Minibinder variants against a DUF6314 protein

The target is a DUF6314 domain-containing protein from Rhodospirillales.

Target sequence: MKELSKASAFPVYNLLSYLQGNWALTRKVSDLRLNIPGFLRGTIEITRQPEKGGRHVLAYREEGELQFGEYKEKVFRHYQFYFPVAHSALVLFSDGKIFHKLDLRTGFFKVEHLCKEDLYRGSFCVESSNAWLSEWKVSGPSKKLILENHCQRLK

Starting binder: MFEKIKEVVRKYLKEEYGLDALRIEAYPLPDGKSVLVVAKAKSEENGVIYLRLFKFRIFGEDDFELEAESVIPEDGPNPNSPFSVEED

Backbone model:
């Protein structure tokens, strides 16, 4: 498993413009309690939304098929990105609560989010103008997961 | 196939987690001796849908042992989960 690092990062100064668009998503899920891998292939659509408080908002809509061995399940994920400034965002859950911040001016960013007893540790690395990576390490009483995501711009 | 294991899992989900199974599927693993059971189950308490995973070692049709269990991050109406699935 390769840890994301700042040394391989591609800086992004206009985060809104970078994110907007359509992306091919692949995700490897490492379930460390069962020692089995999962895999997801799907898409991300990031689109402009009406402004809130005079600031830009993007909608993040992910969908794909999760696979563990022969098991397959359609999955989805929705967020909003609220931009108080052009170079950084607040990533919000669908109910408007804050998930984490995102600032890719150095091309790399680390975040944490505590959901009840589950700790989500994320890192983001921009690989190029058309590709970015992220990793989530999730740990809690019933969870120990590593999610590795690769996003490739479609067009 | 694997009906006894699925019945054990359904009862376990209800008794241990208060979850009503919507769908339970079982798949042999490549090692030839284990089975992955995946349960899509809804919480009685808050309606959240979970994917609960179980790994069983199989010694015979009525002779199996739960080795480990896991859960995929919450789905459905949990706004703080970074991962969601839909109800069937």
């Amino acid at each position: 498993m390769k840890e994301l690092s700042k040394a391989s990062a591609f800086p992004v100064y206009n985060l809104l413009s970078y994110l907007q668009g359509n992306w091919a998503l692949t995700r490897k899920v490492s379930d460390l309690r069962l020692n089995i891998p999962g895999f997801l292939r799907g898409t991300i659509e990031i689109t402009r939304q009406p402004e809130k408080g005079g600031r830009h908002v993007l909608a993040y809509r992910e969908e794909g098929e999760l696979q563990f061995g022969e098991y397959k399940e359609k999955v989805f994920r929705h967020y909003q990105f609220y931009f108080p400034v052009a170079h950084s965002a607040l990533v919000l859950f669908s109910d408007g609560k804050i998930f984490h911040k995102l600032d890719l001016r150095t091309g790399f960013f680390k975040v944490e989010h505590l959901c009840k007893e589950d700790l989500y540790r994320g890192s983001f690395c921009v690989e190029s103008s058309n590709a970015w990576l992220s990793e989530w390490k999730v740990s809690g009483p019933s969870k120990k997961l590593i999610l590795e995501n690769h996003c490739q711009r479609l067009k | 196939m694997f009906e006894k294991i699925k019945e054990v899992v359904r009862k376990y989900l209800k008794e241990e987690y208060g979850l009503d199974a919507l769908r339970i599927e079982a798949y042999p693993l490549p090692d030839g001796k284990s089975v992955l059971v995946v349960a899509k189950a809804k919480s009685e308490e808050n309606g959240v849908i979970y994917l609960r995973l179980f790994k069983f070692r199989i010694f015979g049709e009525d002779d199996f042992e739960l080795e480990a269990e896991s859960v995929i991050p919450e789905d459905g109406p949990n706004p703080n989960s970074p991962f969601s699935v839909e109800e069937d």

All structures here are modeled, and every effect on binding is a prediction drawn from them, not a measurement.

The first variant changes the binder's tyrosine 27 to alanine in strand 1 and asparagine 80 to aspartate in the tail loop. Tyr27 lies against target Glu70 and Tyr71, and Asn80 against target Phe93. The variant outperforms the start in silico, and both replacements are kept. Ala27 retains only Glu70, and Asp80 just grazes Phe93. The benefit may arise elsewhere, as binder Leu29, Lys55 and Phe83 gain contacts with target Ile36, Leu34 and Leu147, respectively.

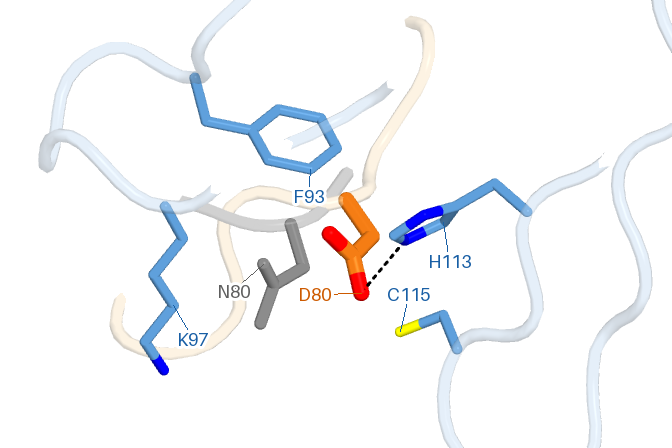
Asparagine 80 to aspartate, old side chain gray and new orange, with target Phe93, Lys97, His113 and Cys115 in blue. Each close-up shows one of several predicted models, with close polar atoms joined by dashes; the text goes by what most predictions agree on, which may be fewer bonds.

Next come leucine 53 to glycine, proline 79 to alanine and proline 82 to phenylalanine. Leu53, in strand 3, meets target Leu34 and Phe68. In the tail, Pro79 has no steady partner, while Pro82 touches target Tyr120 and Leu147 and hydrogen-bonds to Arg77 through its backbone. This is a far poorer predicted binder, with no reliable placement. Lost hydrophobic contact and a floppier tail could both contribute.

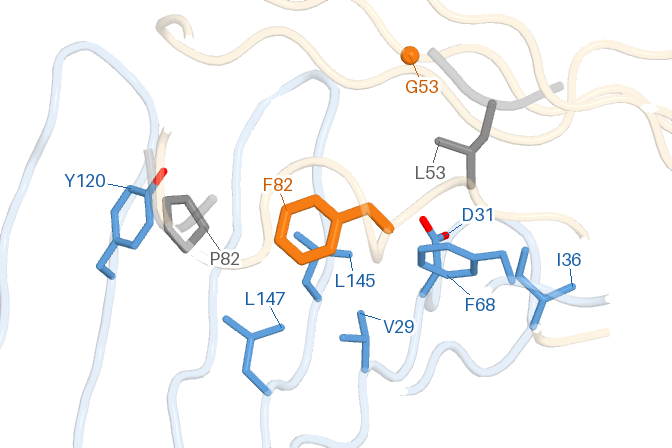
Proline 82 to phenylalanine and leucine 53 to glycine, overlaid on the earlier pose, with target Phe68, Tyr120 and Leu147.

Another variant combines lysine 55 to glutamate (strand 3), isoleucine 72 to glutamate (strand 4) and valine 85 to alanine (tail). The original residues, in order, hydrogen-bond to the target's Leu34 backbone, touch its Phe68, and rest on its Glu73 and Val75. By the model, it is much less likely to bind, and its position is uncertain. Glutamate cannot donate lysine's hydrogen bond and probably suits the nonpolar Phe68 poorly.

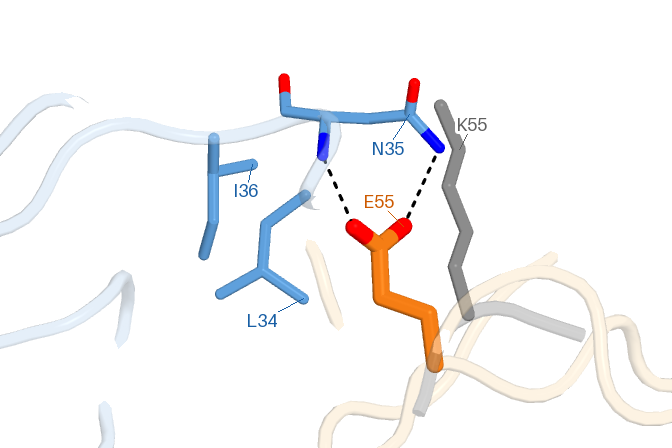
Lysine 55 to glutamate beside target Leu34, Asn35 and Ile36.

Arginine 23 to phenylalanine is paired with proline 79 to phenylalanine. Arg23, in strand 1, forms a salt bridge with target Glu73; Pro79 has no lasting contact. The pair is expected to hurt greatly. Both rings only brush the target, the binder shifts, and its Ser84 loses backbone pairing with target Phe76. The rings apparently offer little in exchange for the salt bridge.

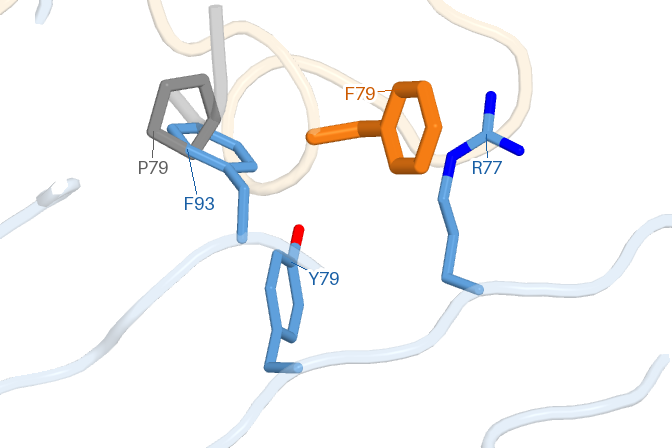
Proline 79 to phenylalanine, with the old binder overlaid on the new pose, near target Arg77, Tyr79 and Phe93.

Arginine 23 to histidine comes with valine 71 to tryptophan and isoleucine 72 to phenylalanine. Arg23 pairs with target Glu73, while in strand 4 Val71 touches target Ser142 and Lys143, and Ile72 touches Phe68. The result is far inferior by the score. Trp71 adds a hydrogen bond to Ser142 and Phe72 reaches more hydrophobic residues, but His23 loses contact and binder Phe83 leaves target Leu147. Those losses may outweigh the extra packing.

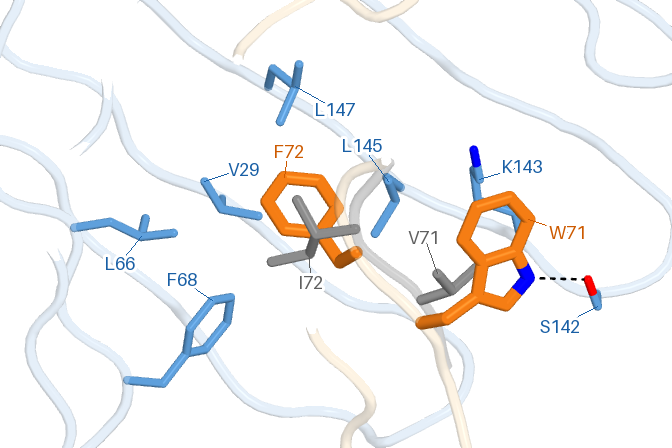
Isoleucine 72 to phenylalanine and valine 71 to tryptophan, with target Phe68, Ser142, Lys143 and Leu145.

The next replacements are proline 73 to alanine in strand 4, plus asparagine 78 to serine and serine 84 to glycine in the tail. Pro73 touches target Lys143, Asn78 has no steady partner, and Ser84 hydrogen-bonds to target Arg77 and the Phe76 backbone. This is a better predicted binder and becomes the best design so far. Ala73 loses contact, Ser78 hydrogen-bonds to target Asp95, and Gly84 keeps the backbone pairing. The smaller residues may let the tail settle, though none is tested alone.

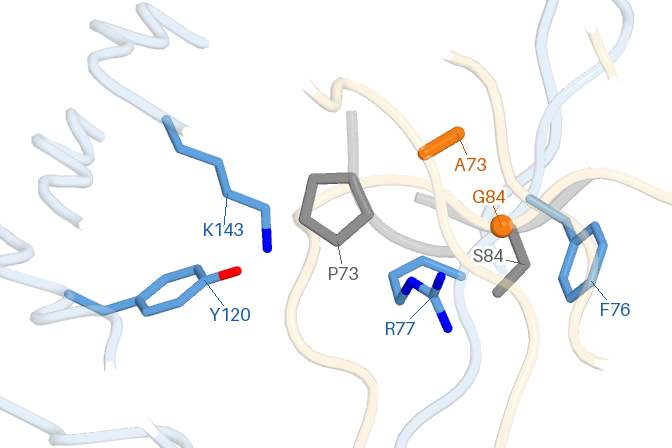
Serine 84 to glycine and proline 73 to alanine, with target Phe76, Arg77 and Lys143.

Aspartate 80 to tyrosine is tried with proline 82 to tryptophan. Asp80 now sits against target Cys115, near Asp118, with a backbone hydrogen bond to Lys143; Pro82 touches target Leu147. The variant underperforms the best design so far in silico. Tyr80 only skims Phe93, and Trp82 trades Leu147 for Tyr120, suggesting that large rings displace this part of the tail.

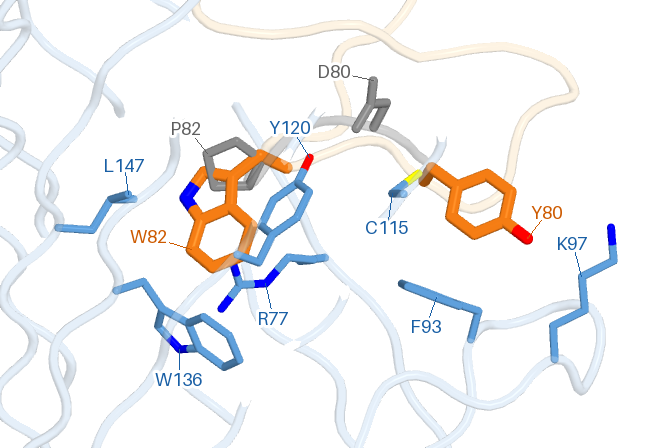
Proline 82 to tryptophan and aspartate 80 to tyrosine, with target Phe93, Cys115, Tyr120 and Leu147.

Glutamate 25 to lysine, in strand 1, accompanies valine 71 to leucine. Glu25 rests on target Tyr71, and Val71 lies along target Ser142 and Lys143, pairing with the Ser142 backbone. The variant is superior by the score, so both are carried forward. The new residues keep the same partners, and binder Asp80 gains a hydrogen bond to target Tyr120. Lysine may also suit the nearby acidic target residues Glu70 and Glu73, although no salt bridge from it appears.

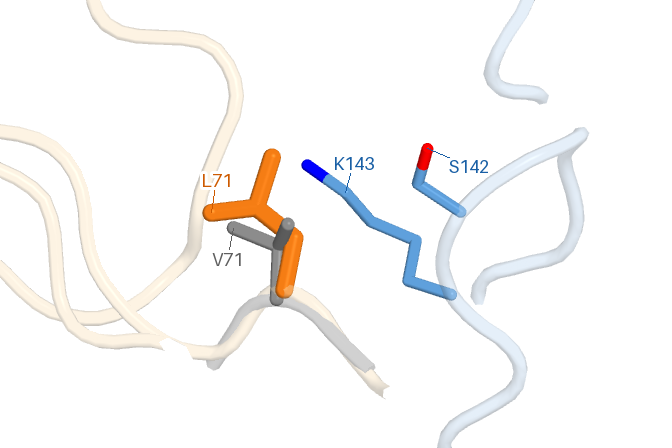
Valine 71 to leucine beside target Ser142 and Lys143.

Then come arginine 23 to leucine, glutamate 69 to threonine and leucine 71 to glutamate. Arg23 bridges to target Glu73, the strand 4 backbone at Glu69 bonds to target Arg33, and Leu71 lines Ser142 and Lys143. Together they are expected to hurt badly. Thr69 keeps its bond, and Glu71 gains a salt bridge to Lys143 but approaches the like-charged Asp118. The binder shifts and loses tail contacts. The missing Arg23 salt bridge is again a plausible cause.

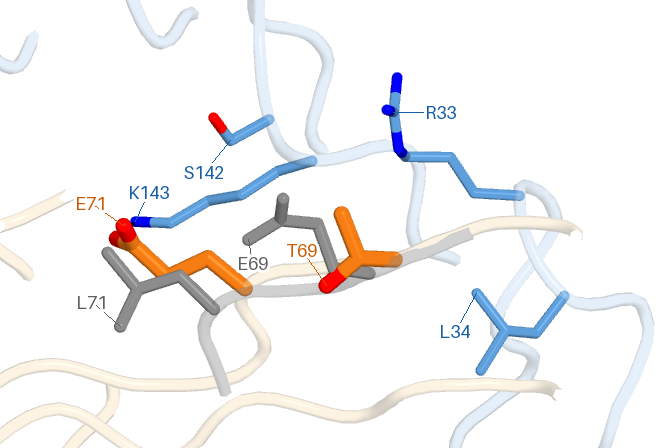
Leucine 71 to glutamate and glutamate 69 to threonine, with target Arg33, Leu34, Ser142 and Lys143.

Leucine 53 to isoleucine is combined with aspartate 80 to lysine. Leu53 meets target Leu34 and Phe68, while Asp80 hydrogen-bonds to target Tyr120 and forms a salt bridge with Lys143. Binding is much less likely, by the model. Ile53 keeps both partners, but Lys80 retains only a faint contact with Cys115. The charge reversal near Lys143 is the likelier culprit.

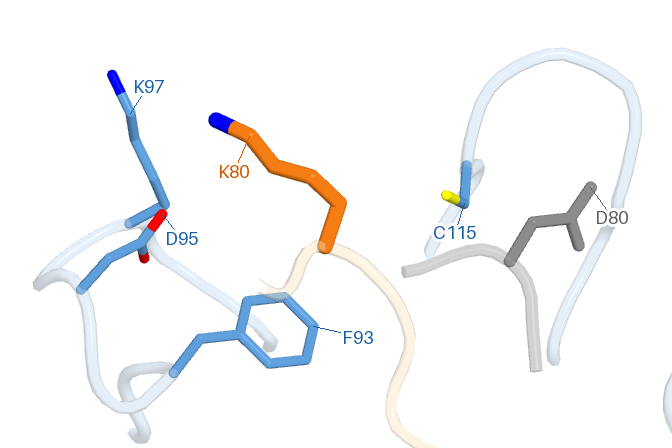
Aspartate 80 to lysine, with the old binder overlaid on the new pose, near target Phe93, Asp95, Lys97 and Cys115.

The following variant changes alanine 68 to lysine and phenylalanine 83 to leucine. Ala68, in strand 4, touches target Leu34. Phe83, in the tail, nestles among target Arg27, Leu40, Leu66, Val75 and Leu147. The variant underperforms by a wide margin in silico. Lys68 still touches Leu34, but Leu83 merely grazes Arg77. This largely hydrophobic pocket seems to favor the broad, flat ring.

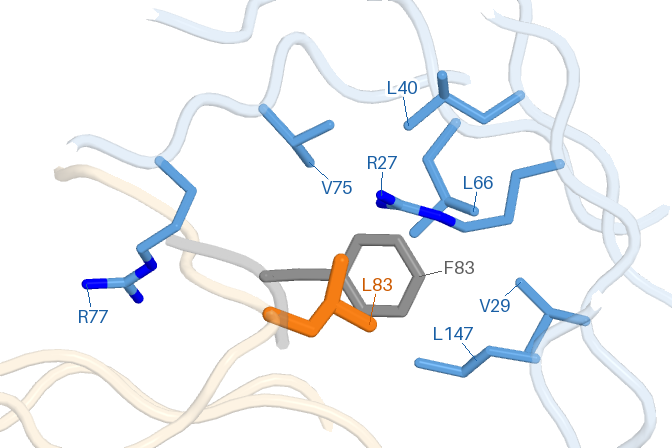
Phenylalanine 83 to leucine among target Arg27, Leu40, Leu66, Val75 and Leu147.

Aspartate 80 to proline and phenylalanine 83 to glycine alter the residue bonded to target Tyr120 and Lys143 and the ring in that pocket. The result is a poorer predicted binder. Pro80 moves to target Phe99 and Trp136, and Gly83 leaves the pocket essentially empty. New contacts, including binder Glu74 with target Lys143, may partly compensate, but it is unclear why this costs less than the Leu83 variant.

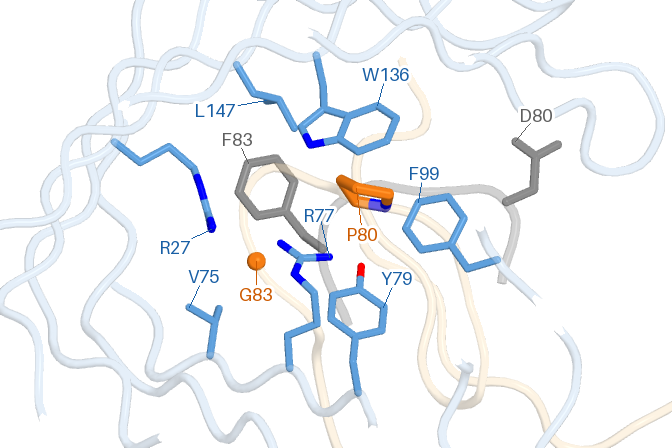
Aspartate 80 to proline and phenylalanine 83 to glycine, with the old binder overlaid on the new pose, near target Val75, Phe99 and Trp136.

Valine 38 to threonine, in strand 2, joins leucine 53 to tyrosine and glycine 84 to tyrosine. Val38 touches target Tyr71, Leu53 meets Leu34 and Phe68, and Gly84 pairs with the Phe76 backbone. The combination is far inferior by the score, and the model cannot place it with confidence. The tyrosines may crowd close-fitting sites, while threonine puts a hydroxyl into a nonpolar contact.

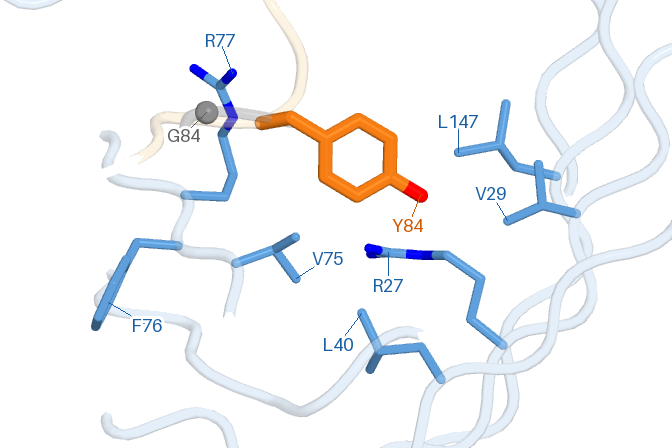
Glycine 84 to tyrosine near target Val75, Phe76 and Arg77.

Leucine 29 to phenylalanine is tried with serine 70 to valine. Leu29, in a loop, touches target Ile36; Ser70, in strand 4, hydrogen-bonds to target Asp31. A large loss in binding is predicted. Phe29 keeps its contact, but Val70 presses on Asp31 without a hydroxyl to offer, and binder Leu71 loses its pairing with target Ser142. Covering a carboxylate with a nonpolar group probably carries a cost.

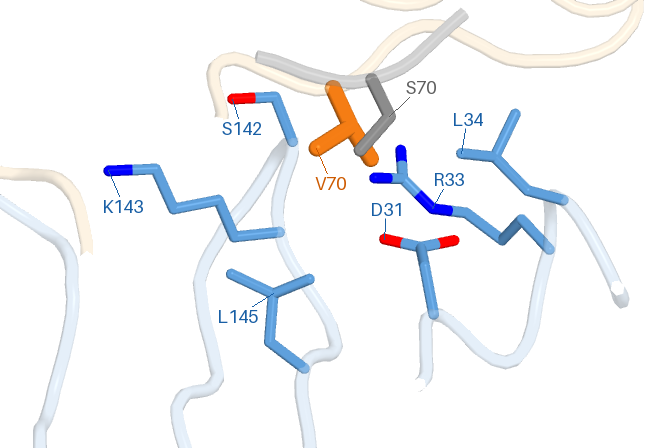
Serine 70 to valine, with target Asp31, Arg33, Leu34 and Ser142.

Leucine 51 to histidine, in strand 3, comes with aspartate 80 to tryptophan and proline 82 to tyrosine. Leu51 touches target Tyr71, Asp80 bonds to Tyr120 and Lys143, and Pro82 rests on Leu147. This variant is much less likely to bind, by the model. His51 loses contact, Trp80 keeps only Cys115, and the binder shifts. Tyr82 finds aromatic neighbors and hydrogen-bonds to target His113, evidently too little to offset the losses.

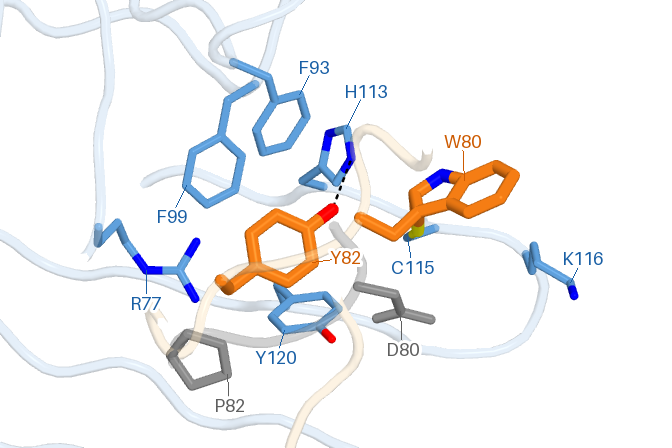
Proline 82 to tyrosine and aspartate 80 to tryptophan, with target Phe93, His113, Cys115 and Tyr120.

The best design overall carries Lys25, Ala27, Leu71, Ala73, Ser78, Asp80 and Gly84. It is a far better predicted binder than the start, with a confidently modeled interface.

Final binder: MFEKIKEVVRKYLKEEYGLDALRIKAAPLPDGKSVLVVAKAKSEENGVIYLRLFKFRIFGEDDFELEAESLIAEDGPSPDSPFGVEED

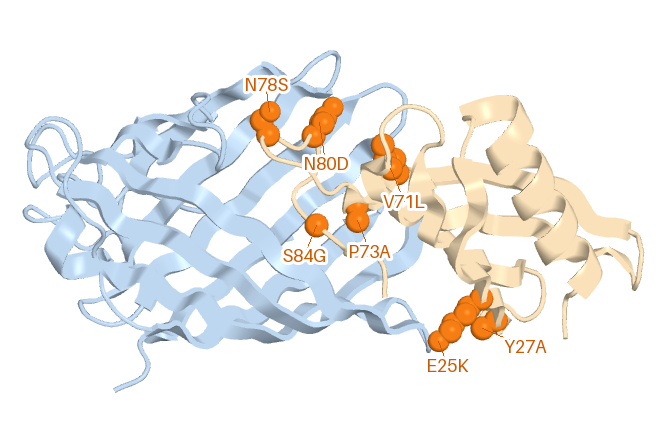
The final complex, target pale blue and binder pale orange, with side chains that differ from the start as orange spheres.

Because replacements come in groups, the preferences at single positions are inferences. Along the binder's strands, the predictions favor arginine at 23 for target Glu73, serine at 70 for target Asp31, and lysine at 55 for the target's Leu34 backbone. Medium aliphatic side chains suit positions 38 and 51 against target Tyr71, 53 and 72 against Phe68, and 71 beside Ser142 and Lys143.

In the tail, they favor phenylalanine at 83 for the pocket around target Leu40, Leu66, Val75 and Leu147, and aspartate at 80 for target Tyr120 and Lys143. Compact residues fit around these: serine at 78, prolines at 79 and 82, and glycine at 84. The predictions argue against large rings at 79, 80, 82 or 84, shrinking Phe83, reversing the charge at 55 or 80, and giving up the polar contacts of Arg23 or Ser70 for extra packing.